The starting design is an antibody Fv set against a von Hippel-Lindau disease tumour suppressor beta domain-containing protein from Alcaligenaceae, possibly just one domain of it.

Target sequence: MKRSLPVLPCEHEASLASIESHTPTEVTFLNDSDERVTVYWLGFDGNRVKYMDLAAGGSYRQQTYLSHPWVVAGANDRCLGLYLPRATRGVAVVGSPATR

Starting Fv: VH: EVQLLESGPELVRLGASVKVSCKASGYSSDLYLTYWVKQSHGKSLEWIGYIYDLYGDTSYNQKFKGKATLTVDKSSSTAFMHLNSLTSEDSAVYYCARIIGSRKLKQRTYYWGQGTSVTVSS VL: DIVMTQAAPSVPVTPGESVSISCRSSKSLLDPFGNMALYWFLQRPGQSPQLLIYRASKRFSGVPDRFSGSGSGTAFTLRISKVEAEDVGVYYCMQALENPYTFGGGTKLDVK

Here is the predicted structure of the unmutated complex.
Amino acid sequence: MKRSLPVLPCEHEASLASIESHTPTEVTFLNDSDERVTVYWLGFDGNRVKYMDLAAGGSYRQQTYLSHPWVVAGANDRCLGLYLPRATRGVAVVGSPATR
Amino acid sequence: EVQLLESGPELVRLGASVKVSCKASGYSSDLYLTYWVKQSHGKSLEWIGYIYDLYGDTSYNQKFKGKATLTVDKSSSTAFMHLNSLTSEDSAVYYCARIIGSRKLKQRTYYWGQGTSVTVSS
Amino acid sequence: DIVMTQAAPSVPVTPGESVSISCRSSKSLLDPFGNMALYWFLQRPGQSPQLLIYRASKRFSGVPDRFSGSGSGTAFTLRISKVEAEDVGVYYCMQALENPYTFGGGTKLDVK
Repeated sequence: MKRSLPVLPCEHEASLASIESHTPTEVTFLNDSDERVTVYWLGFDGNRVKYMDLAAGGSYRQQTYLSHPWVVAGANDRCLGLYLPRATRGVAVVGSPATR
Repeated sequence: EVQLLESGPELVRLGASVKVSCKASGYSSDLYLTYWVKQSHGKSLEWIGYIYDLYGDTSYNQKFKGKATLTVDKSSSTAFMHLNSLTSEDSAVYYCARIIGSRKLKQRTYYWGQGTSVTVSS
Repeated sequence: DIVMTQAAPSVPVTPGESVSISCRSSKSLLDPFGNMALYWFLQRPGQSPQLLIYRASKRFSGVPDRFSGSGSGTAFTLRISKVEAEDVGVYYCMQALENPYTFGGGTKLDVK
């Protein structure tokens, strides 16, 4: 099916922001963790913009653009991972073995 | 400061190929797109496409699909544009430009390369 | 393709005066994020283009305060107050809403 997107370490969030691009794509967010998470878009100034609260085991499809970073946050808005869409539609899996 | 350095002028024959390079210096970028732009003599600018350095994903102006191929070498922070099957219509100055996805916008006017003149001769 | 039109190919100006350069698009440049996907570049004689304004109105870092951008939808203006001799060159607008990105034909600022 769709390929999993690499997760980037959260320390990168402070330096990242969306770049204007016209290449639409899609990311499926899959919460494979045991906690509720919040999906944030990092806007063009690097600030978080909330798009979805996602229960443990939940998923949804998010229309986005190439070069638009996303943050998935857990309790107390703690960053769990960063995801960068690519031209092929992919899955952002939260709570993979590396993130547990 | 970011500085984009393109490869030097090219004089090439009809039907040949050329590869233009665009190397960033003085700044290690985390996330960027490299745009390529054509300027024919006495004319406005035409966008060719961009490449997303992280994954190598490209977006092309349909006019240039099949003519231009964009690639990137992340280890050297160098983008490349390959033009094939050259005709006189391909004679132009070719610019690279870089857009950086950073919260710190400290770049002044150095987001464009100096241009690469390509002249196609018979 | 979105057509970008700069109706004036040239605008004469005396140093110290102000000038406005117009750009129109064939469709709204409002993107899904509420920004205008409109950029202004200056190409000085013998040089590559340089970014002046992004998102229609935001001045790029290091660009002097005398440059300002305005407009929305399909009509945009670059204003240069107190023009200086080094402001000579060709000014291009560009849309980055849709592939292919397209440029206006340019407006030459003829500083006398």

All structures and binding outcomes here are computational predictions, not measurements. Antibody residues are marked HC (heavy chain) or LC (light chain), and unmarked residues belong to the target. Numbering is sequential along each chain.

The Fv rests mostly on target loops. CDR-H2 covers Leu66, Ser67 and Leu84 and forms a salt bridge with Arg86, while CDR-H1 and CDR-H3 meet the stretch from Ala14 to Ile19. The light chain reaches Glu20, His22 and an aromatic patch around Phe44. Each mutant is compared with its parent, the best design so far.

## LC F33V

LC F33V is expected to be a weaker binder. LC Phe33, in CDR-L1, nestles among Trp41, Phe44, Tyr65 and His68. Valine reaches only the first two, probably because it is too short to span this aromatic patch.

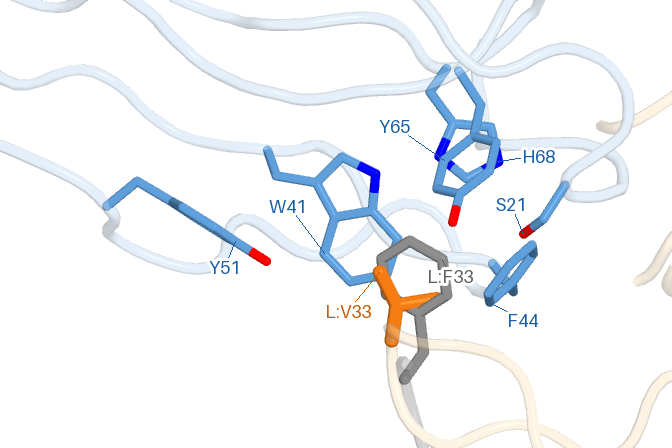
LC F33V near target Trp41, Phe44, Tyr65 and His68, with the old side chain gray, the new one orange and target residues blue. Each close-up shows one of several predicted models, with close polar atoms joined by dashes; the discussion ignores those that don't recur across predictions.

## HC Y35F

HC Y35F leaves predicted binding about the same. HC Tyr35, in CDR-H1, only grazes Glu20, and phenylalanine makes no lasting contact. The hydroxyl seems to contribute little.

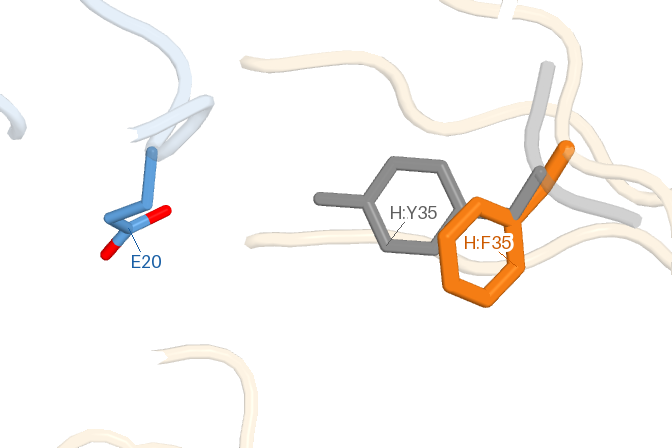
HC Y35F beside target Glu20.

## LC F33L

The calculation disfavors LC F33L. Like valine, leucine keeps Trp41 and Phe44 but loses Tyr65 and His68, and both mutants give up the salt bridge from LC Arg55 to Glu20. Hydrophobicity alone appears insufficient: the patch seems to need a broad, flat ring.

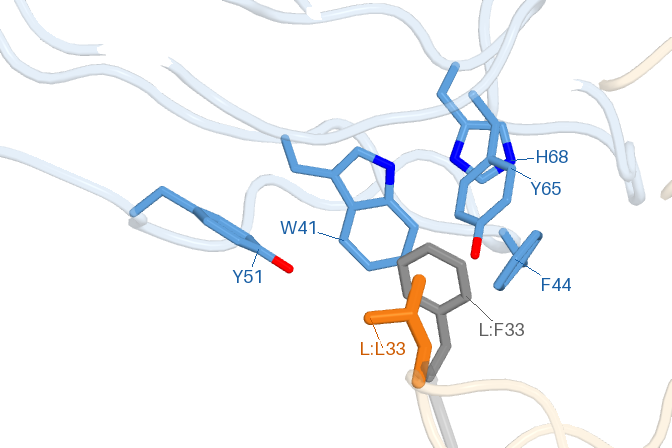
LC F33L near target Trp41, Phe44, Tyr65 and His68.

## HC I99T

HC I99T is expected to be a stronger binder and becomes the parent. At this CDR-H3 position, isoleucine and threonine both lie against Ile19. Threonine keeps the branched shape while being smaller and more polar, but the contacts do not explain the gain.

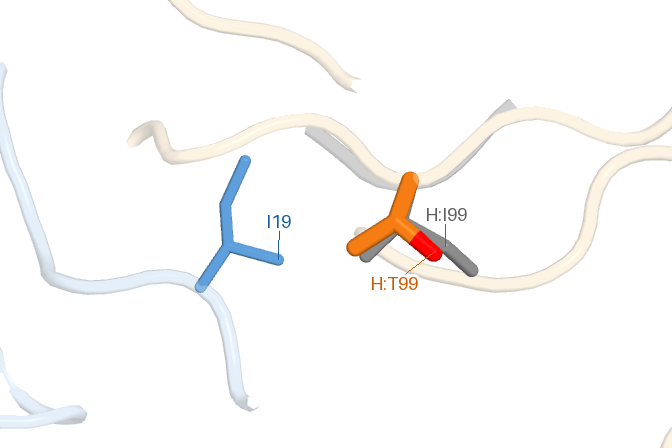
HC I99T beside target Ile19.

## HC R103Y

Weaker binding is expected of HC R103Y. HC Arg103, in CDR-H3, runs along Ala14, Ser15, Leu16 and Gly46, pairs backbones with Ser15, and hydrogen-bonds to Asn47 and the Gly46 backbone. Tyrosine retains none of these bonds and leans only on Asp45 and Gly46, which may account for the decline.

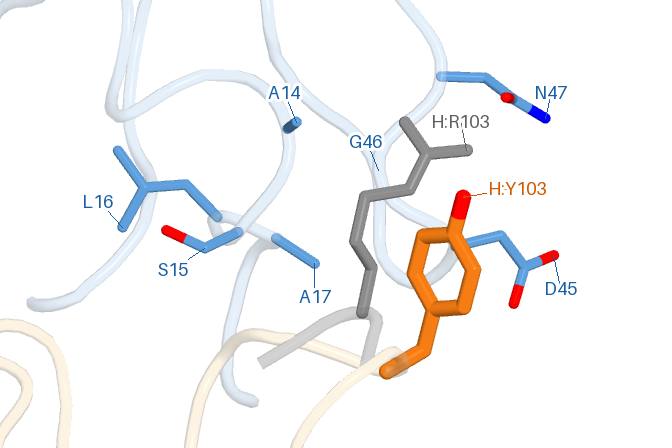
HC R103Y near target Ala14, Ser15, Asp45 and Gly46.

## HC R103H

The calculation neither favors nor disfavors HC R103H, so arginine stays. Histidine preserves the backbone pairing with Ser15, still touches Ala14 and Gly46, and hydrogen-bonds to the Asp45 backbone. A smaller polar side chain can apparently stand in here.

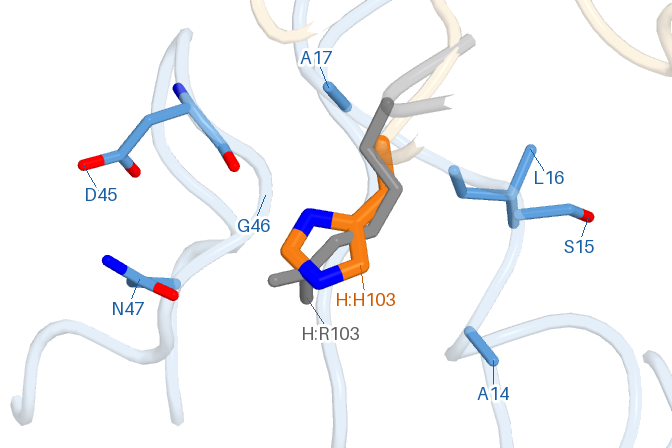
HC R103H near target Ala14, Ser15, Asp45 and Gly46.

## LC D31E

LC D31E is expected to be a much weaker binder. LC Asp31, in CDR-L1, sits close to the like-charged Glu20. Glutamate keeps that charge and merely brushes Glu20 and Phe44. Its extra length may unsettle the loop, though these contacts hardly explain so large a loss.

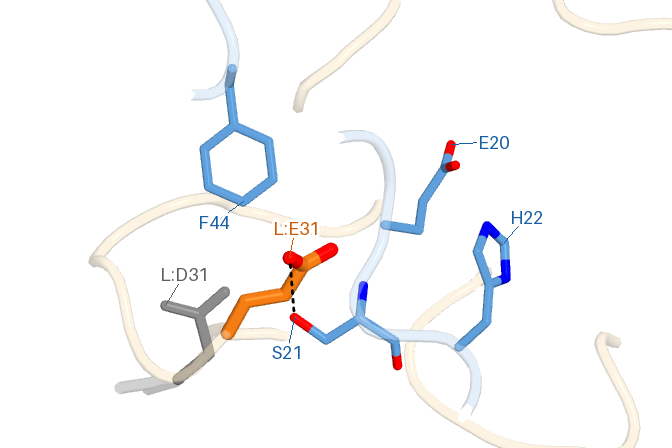
LC D31E near target Glu20, His22 and Phe44.

## HC S102I

HC S102I is disfavored by the calculation. HC Ser102 skims Ser15 and Ala17, and isoleucine only skims Ser15. Neighboring HC Gly101 loses its backbone hydrogen bond with Ala17, suggesting that the branched side chain shifts CDR-H3 without gaining any packing.

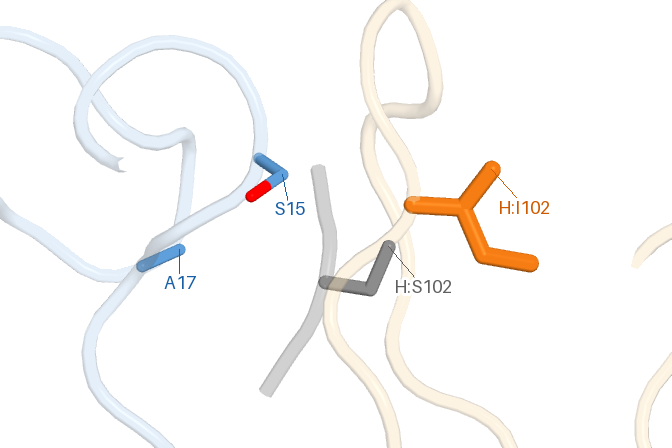
HC S102I near target Ser15 and Ala17.

## LC A37S

The calculation favors LC A37S, which is carried forward. LC Ala37, in CDR-L1, has no persistent contact, whereas serine lightly touches His22. LC Tyr101 also gains a hydrogen bond to the Ser21 backbone, but that bond formed in both unadopted HC Arg103 mutants too, so the cause is uncertain.

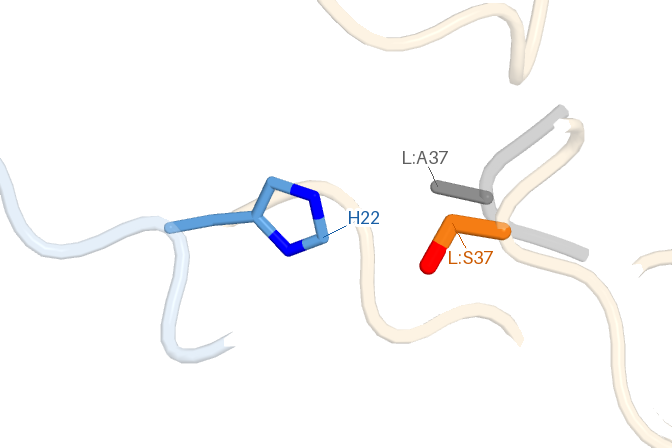
LC A37S beside target His22.

## HC Y52F/S102L/R103Y and LC L97V

Together, HC Y52F/S102L/R103Y and LC L97V give what is expected to be a weaker binder. HC Phe52 trades Ser67 for Leu84, HC Leu102 reaches both and pairs backbones with Ala17, and the LC Val97 backbone bonds to His22. However, HC Tyr103 again lacks the backbone pairing with Ser15. That change was disfavored alone, but its share here cannot be separated.

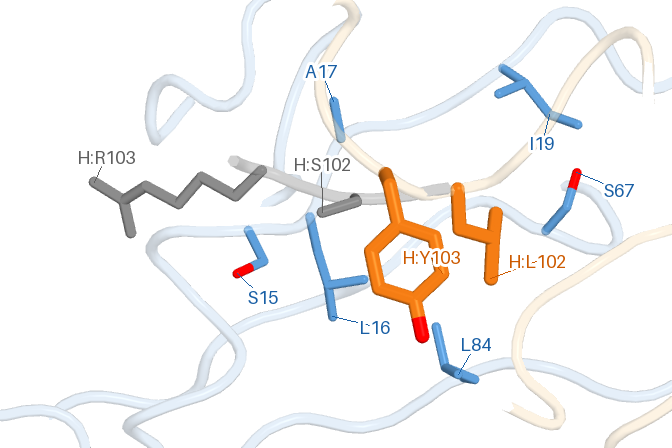
HC S102L/R103Y near target Ser15, Leu16, Ala17, Ser67 and Leu84, with the old binder overlaid on the new pose.

## HC D57N

HC D57N is strongly disfavored by the calculation. HC Asp57, in CDR-H2, forms the salt bridge with Arg86 and a hydrogen bond to the Ala87 backbone. Asparagine loses both and rests against Leu66. Since the two side chains are nearly the same size, the negative charge is probably what matters.

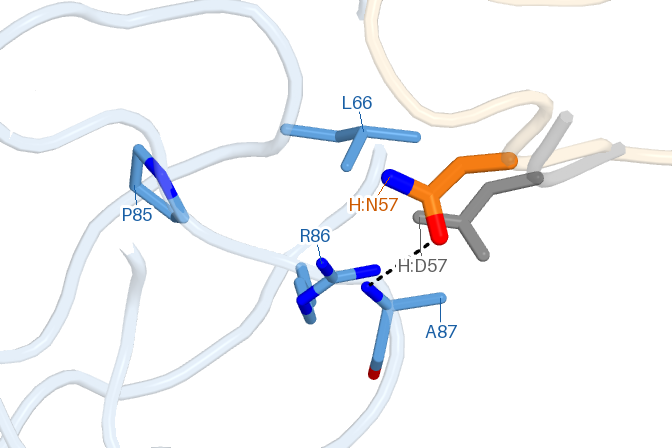
HC D57N near target Leu66, Arg86 and Ala87.

## HC L54V/G101A/R103H and LC D31S

The mutant HC L54V/G101A/R103H with LC D31S is expected to bind more weakly. HC Val54 keeps Leu84, and HC Ala101 settles against Ala17. This time HC His103 loses the Ser15 pairing, and LC Ser31 lacks the hydrogen bond to His22 that aspartate makes in this parent. Either loss could contribute.

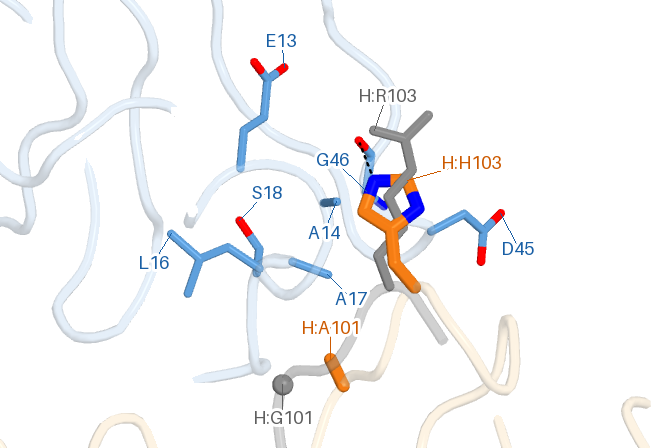
HC G101A/R103H near target Ala14, Leu16, Ala17 and Gly46.

## HC Y50D

The calculation disfavors HC Y50D. HC Tyr50, in CDR-H2, lies against Ser21 and Leu66 and hydrogen-bonds to Thr23. Aspartate holds none of these contacts, presumably being too short and ill suited to the nonpolar Leu66.

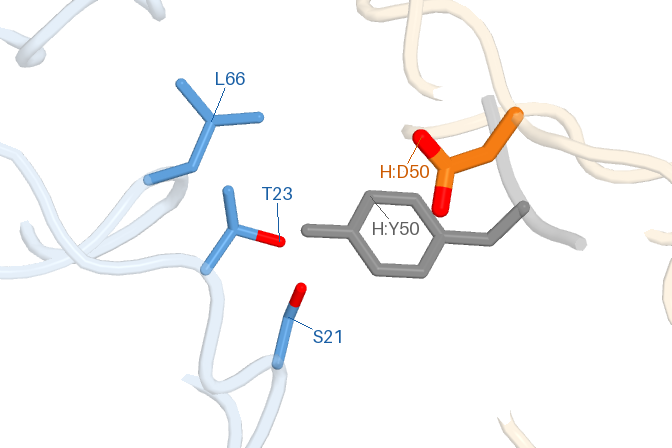
HC Y50D near target Ser21, Thr23 and Leu66.

## HC D30Y/L54F/R103E and LC Y101W

Predicted binding is essentially unchanged for HC D30Y/L54F/R103E with LC Y101W, and the parent stays. HC Phe54 adds Leu8 to its contact with Leu84. Meanwhile HC Tyr30 loses a hydrogen bond to His12, LC Trp101 loses one to Ser21, and HC Glu103 leaves Ser15 to graze Phe44 and Asp45. The added packing may offset these losses, or the lost bonds may be dispensable.

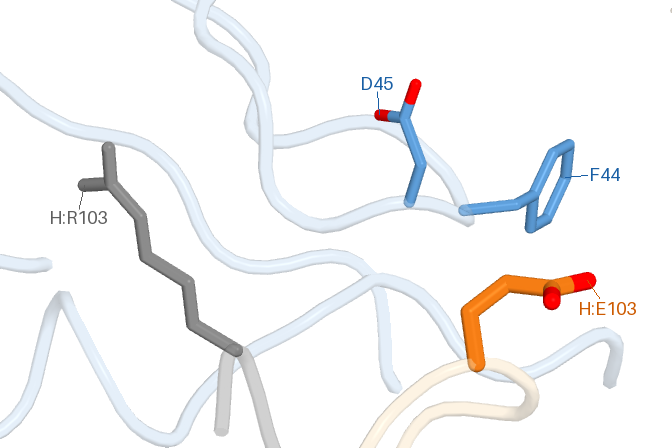
HC R103E near target Phe44 and Asp45, with the old binder overlaid on the new pose.

## HC Y50M/Y52M/S59Y/T99W

A far weaker binder is expected from HC Y50M/Y52M/S59Y/T99W. HC Met50 loses Leu66 and the bond to Thr23, and HC Met52 exchanges Ser67 for Leu84. HC Tyr59 now covers Thr23 and Leu66, while HC Trp99 spans Ile19 and Glu20. Losing two CDR-H2 rings and adding bulk elsewhere could both hurt, but neither is isolated.

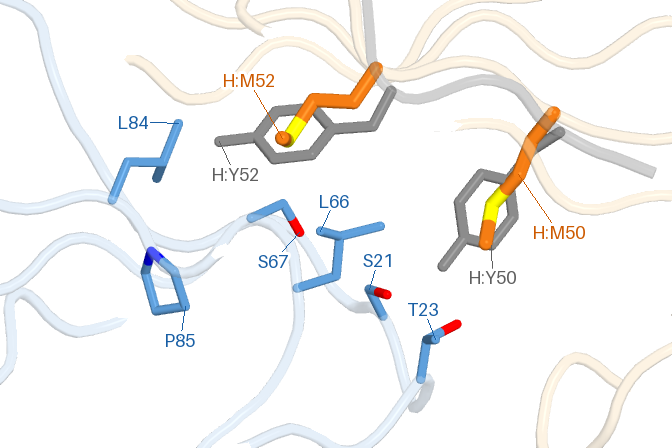
HC Y50M/Y52M near target Ser21, Thr23, Leu66, Ser67 and Leu84.

## HC R108K

HC R108K is expected to bind about as well as the parent and is not kept. HC Arg108, in CDR-H3, forms a salt bridge with Glu20 and bonds to the Ser18 backbone, whereas lysine only brushes Phe44. LC Asn35 and LC Tyr39 gain hydrogen bonds to Glu20, which may compensate.

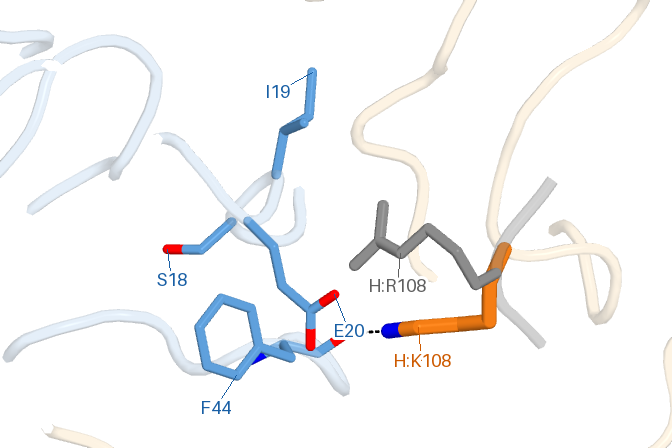
HC R108K near target Ser18, Glu20 and Phe44.

## LC N35A

The calculation heavily disfavors LC N35A. LC Asn35, in CDR-L1, has only glancing contact with Glu20 and Phe44, and alanine keeps just the latter. So small a difference does not explain the result. The amide may help shape the loop that presents LC Phe33.

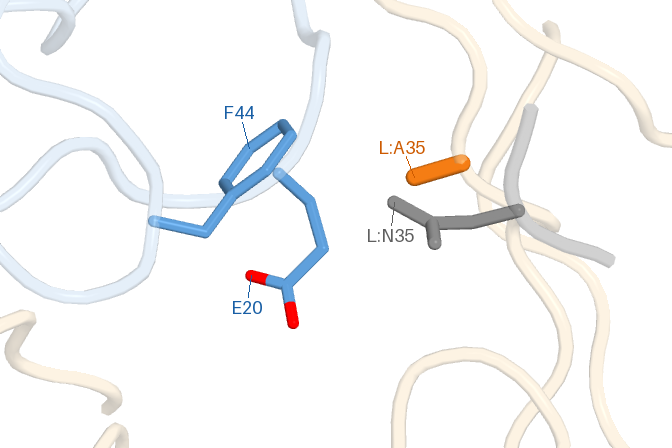
LC N35A near target Glu20 and Phe44.

## HC S29F/G56D/K104A and LC N99L

HC S29F/G56D/K104A with LC N99L is favored by the calculation and is kept. None of the replaced residues has a stable target contact. LC Leu99, in CDR-L3, now lies against His22 and HC Ala104 grazes Ala14, while HC Phe29 and HC Asp56 remain unengaged. In CDR-H1, HC Leu31 trades Ile19 and Ser67 for Leu8 and His12, and HC Tyr32 meets Leu16. The new packing may help, but no single change can be credited.

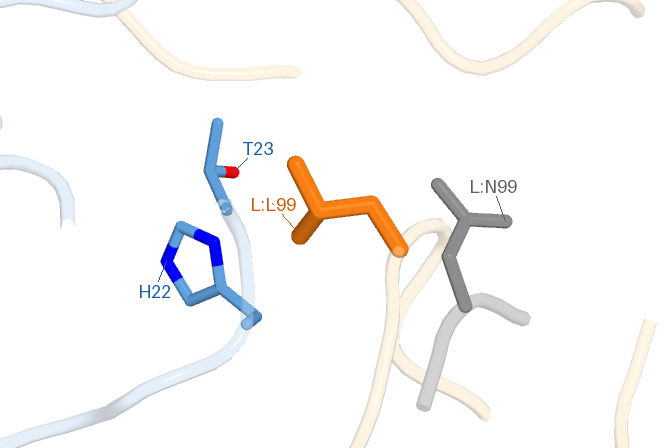
LC N99L near target His22 and Thr23.

## What the predictions favor

The best design carries HC S29F/G56D/I99T/K104A and LC A37S/N99L. It is expected to be a much stronger binder than the starting Fv, and its interface is modelled with confidence.

Final Fv: VH: EVQLLESGPELVRLGASVKVSCKASGYSFDLYLTYWVKQSHGKSLEWIGYIYDLYDDTSYNQKFKGKATLTVDKSSSTAFMHLNSLTSEDSAVYYCARTIGSRALKQRTYYWGQGTSVTVSS VL: DIVMTQAAPSVPVTPGESVSISCRSSKSLLDPFGNMSLYWFLQRPGQSPQLLIYRASKRFSGVPDRFSGSGSGTAFTLRISKVEAEDVGVYYCMQALELPYTFGGGTKLDVK

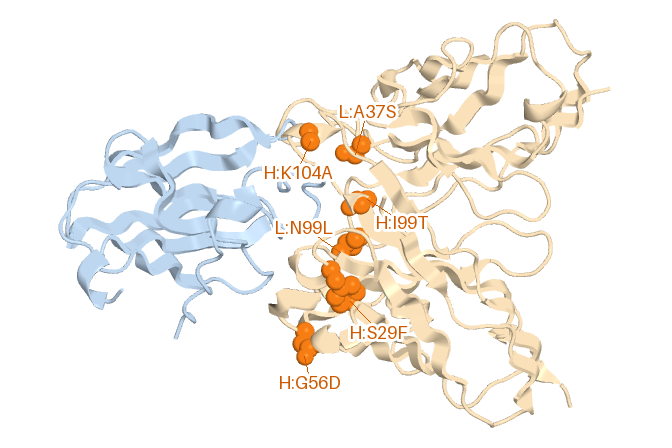
The final complex, with the target pale blue, the binder pale orange and side chains that differ from the start as orange spheres.

The predictions favor a negative charge at HC 57 facing Arg86, an aromatic ring at LC 33 across Trp41, Phe44, Tyr65 and His68, and tyrosine at HC 50 against Leu66. Threonine is preferred to isoleucine at HC 99 beside Ile19, and serine to alanine at LC 37 near His22. HC 103 accepts arginine or histidine. The final model also places HC Leu31 and HC Leu54 on Leu84 and surrounds Glu20 with HC Arg108 and LC Tyr39, although that arginine appears replaceable.

The calculations argue against neutralizing HC Asp57, shrinking LC Phe33 to an aliphatic residue, shortening HC Tyr50 to aspartate, or placing isoleucine at HC 102 or tyrosine at HC 103. They also favor leaving LC Asp31 and LC Asn35 alone: despite their modest contacts, small changes there carry large predicted costs.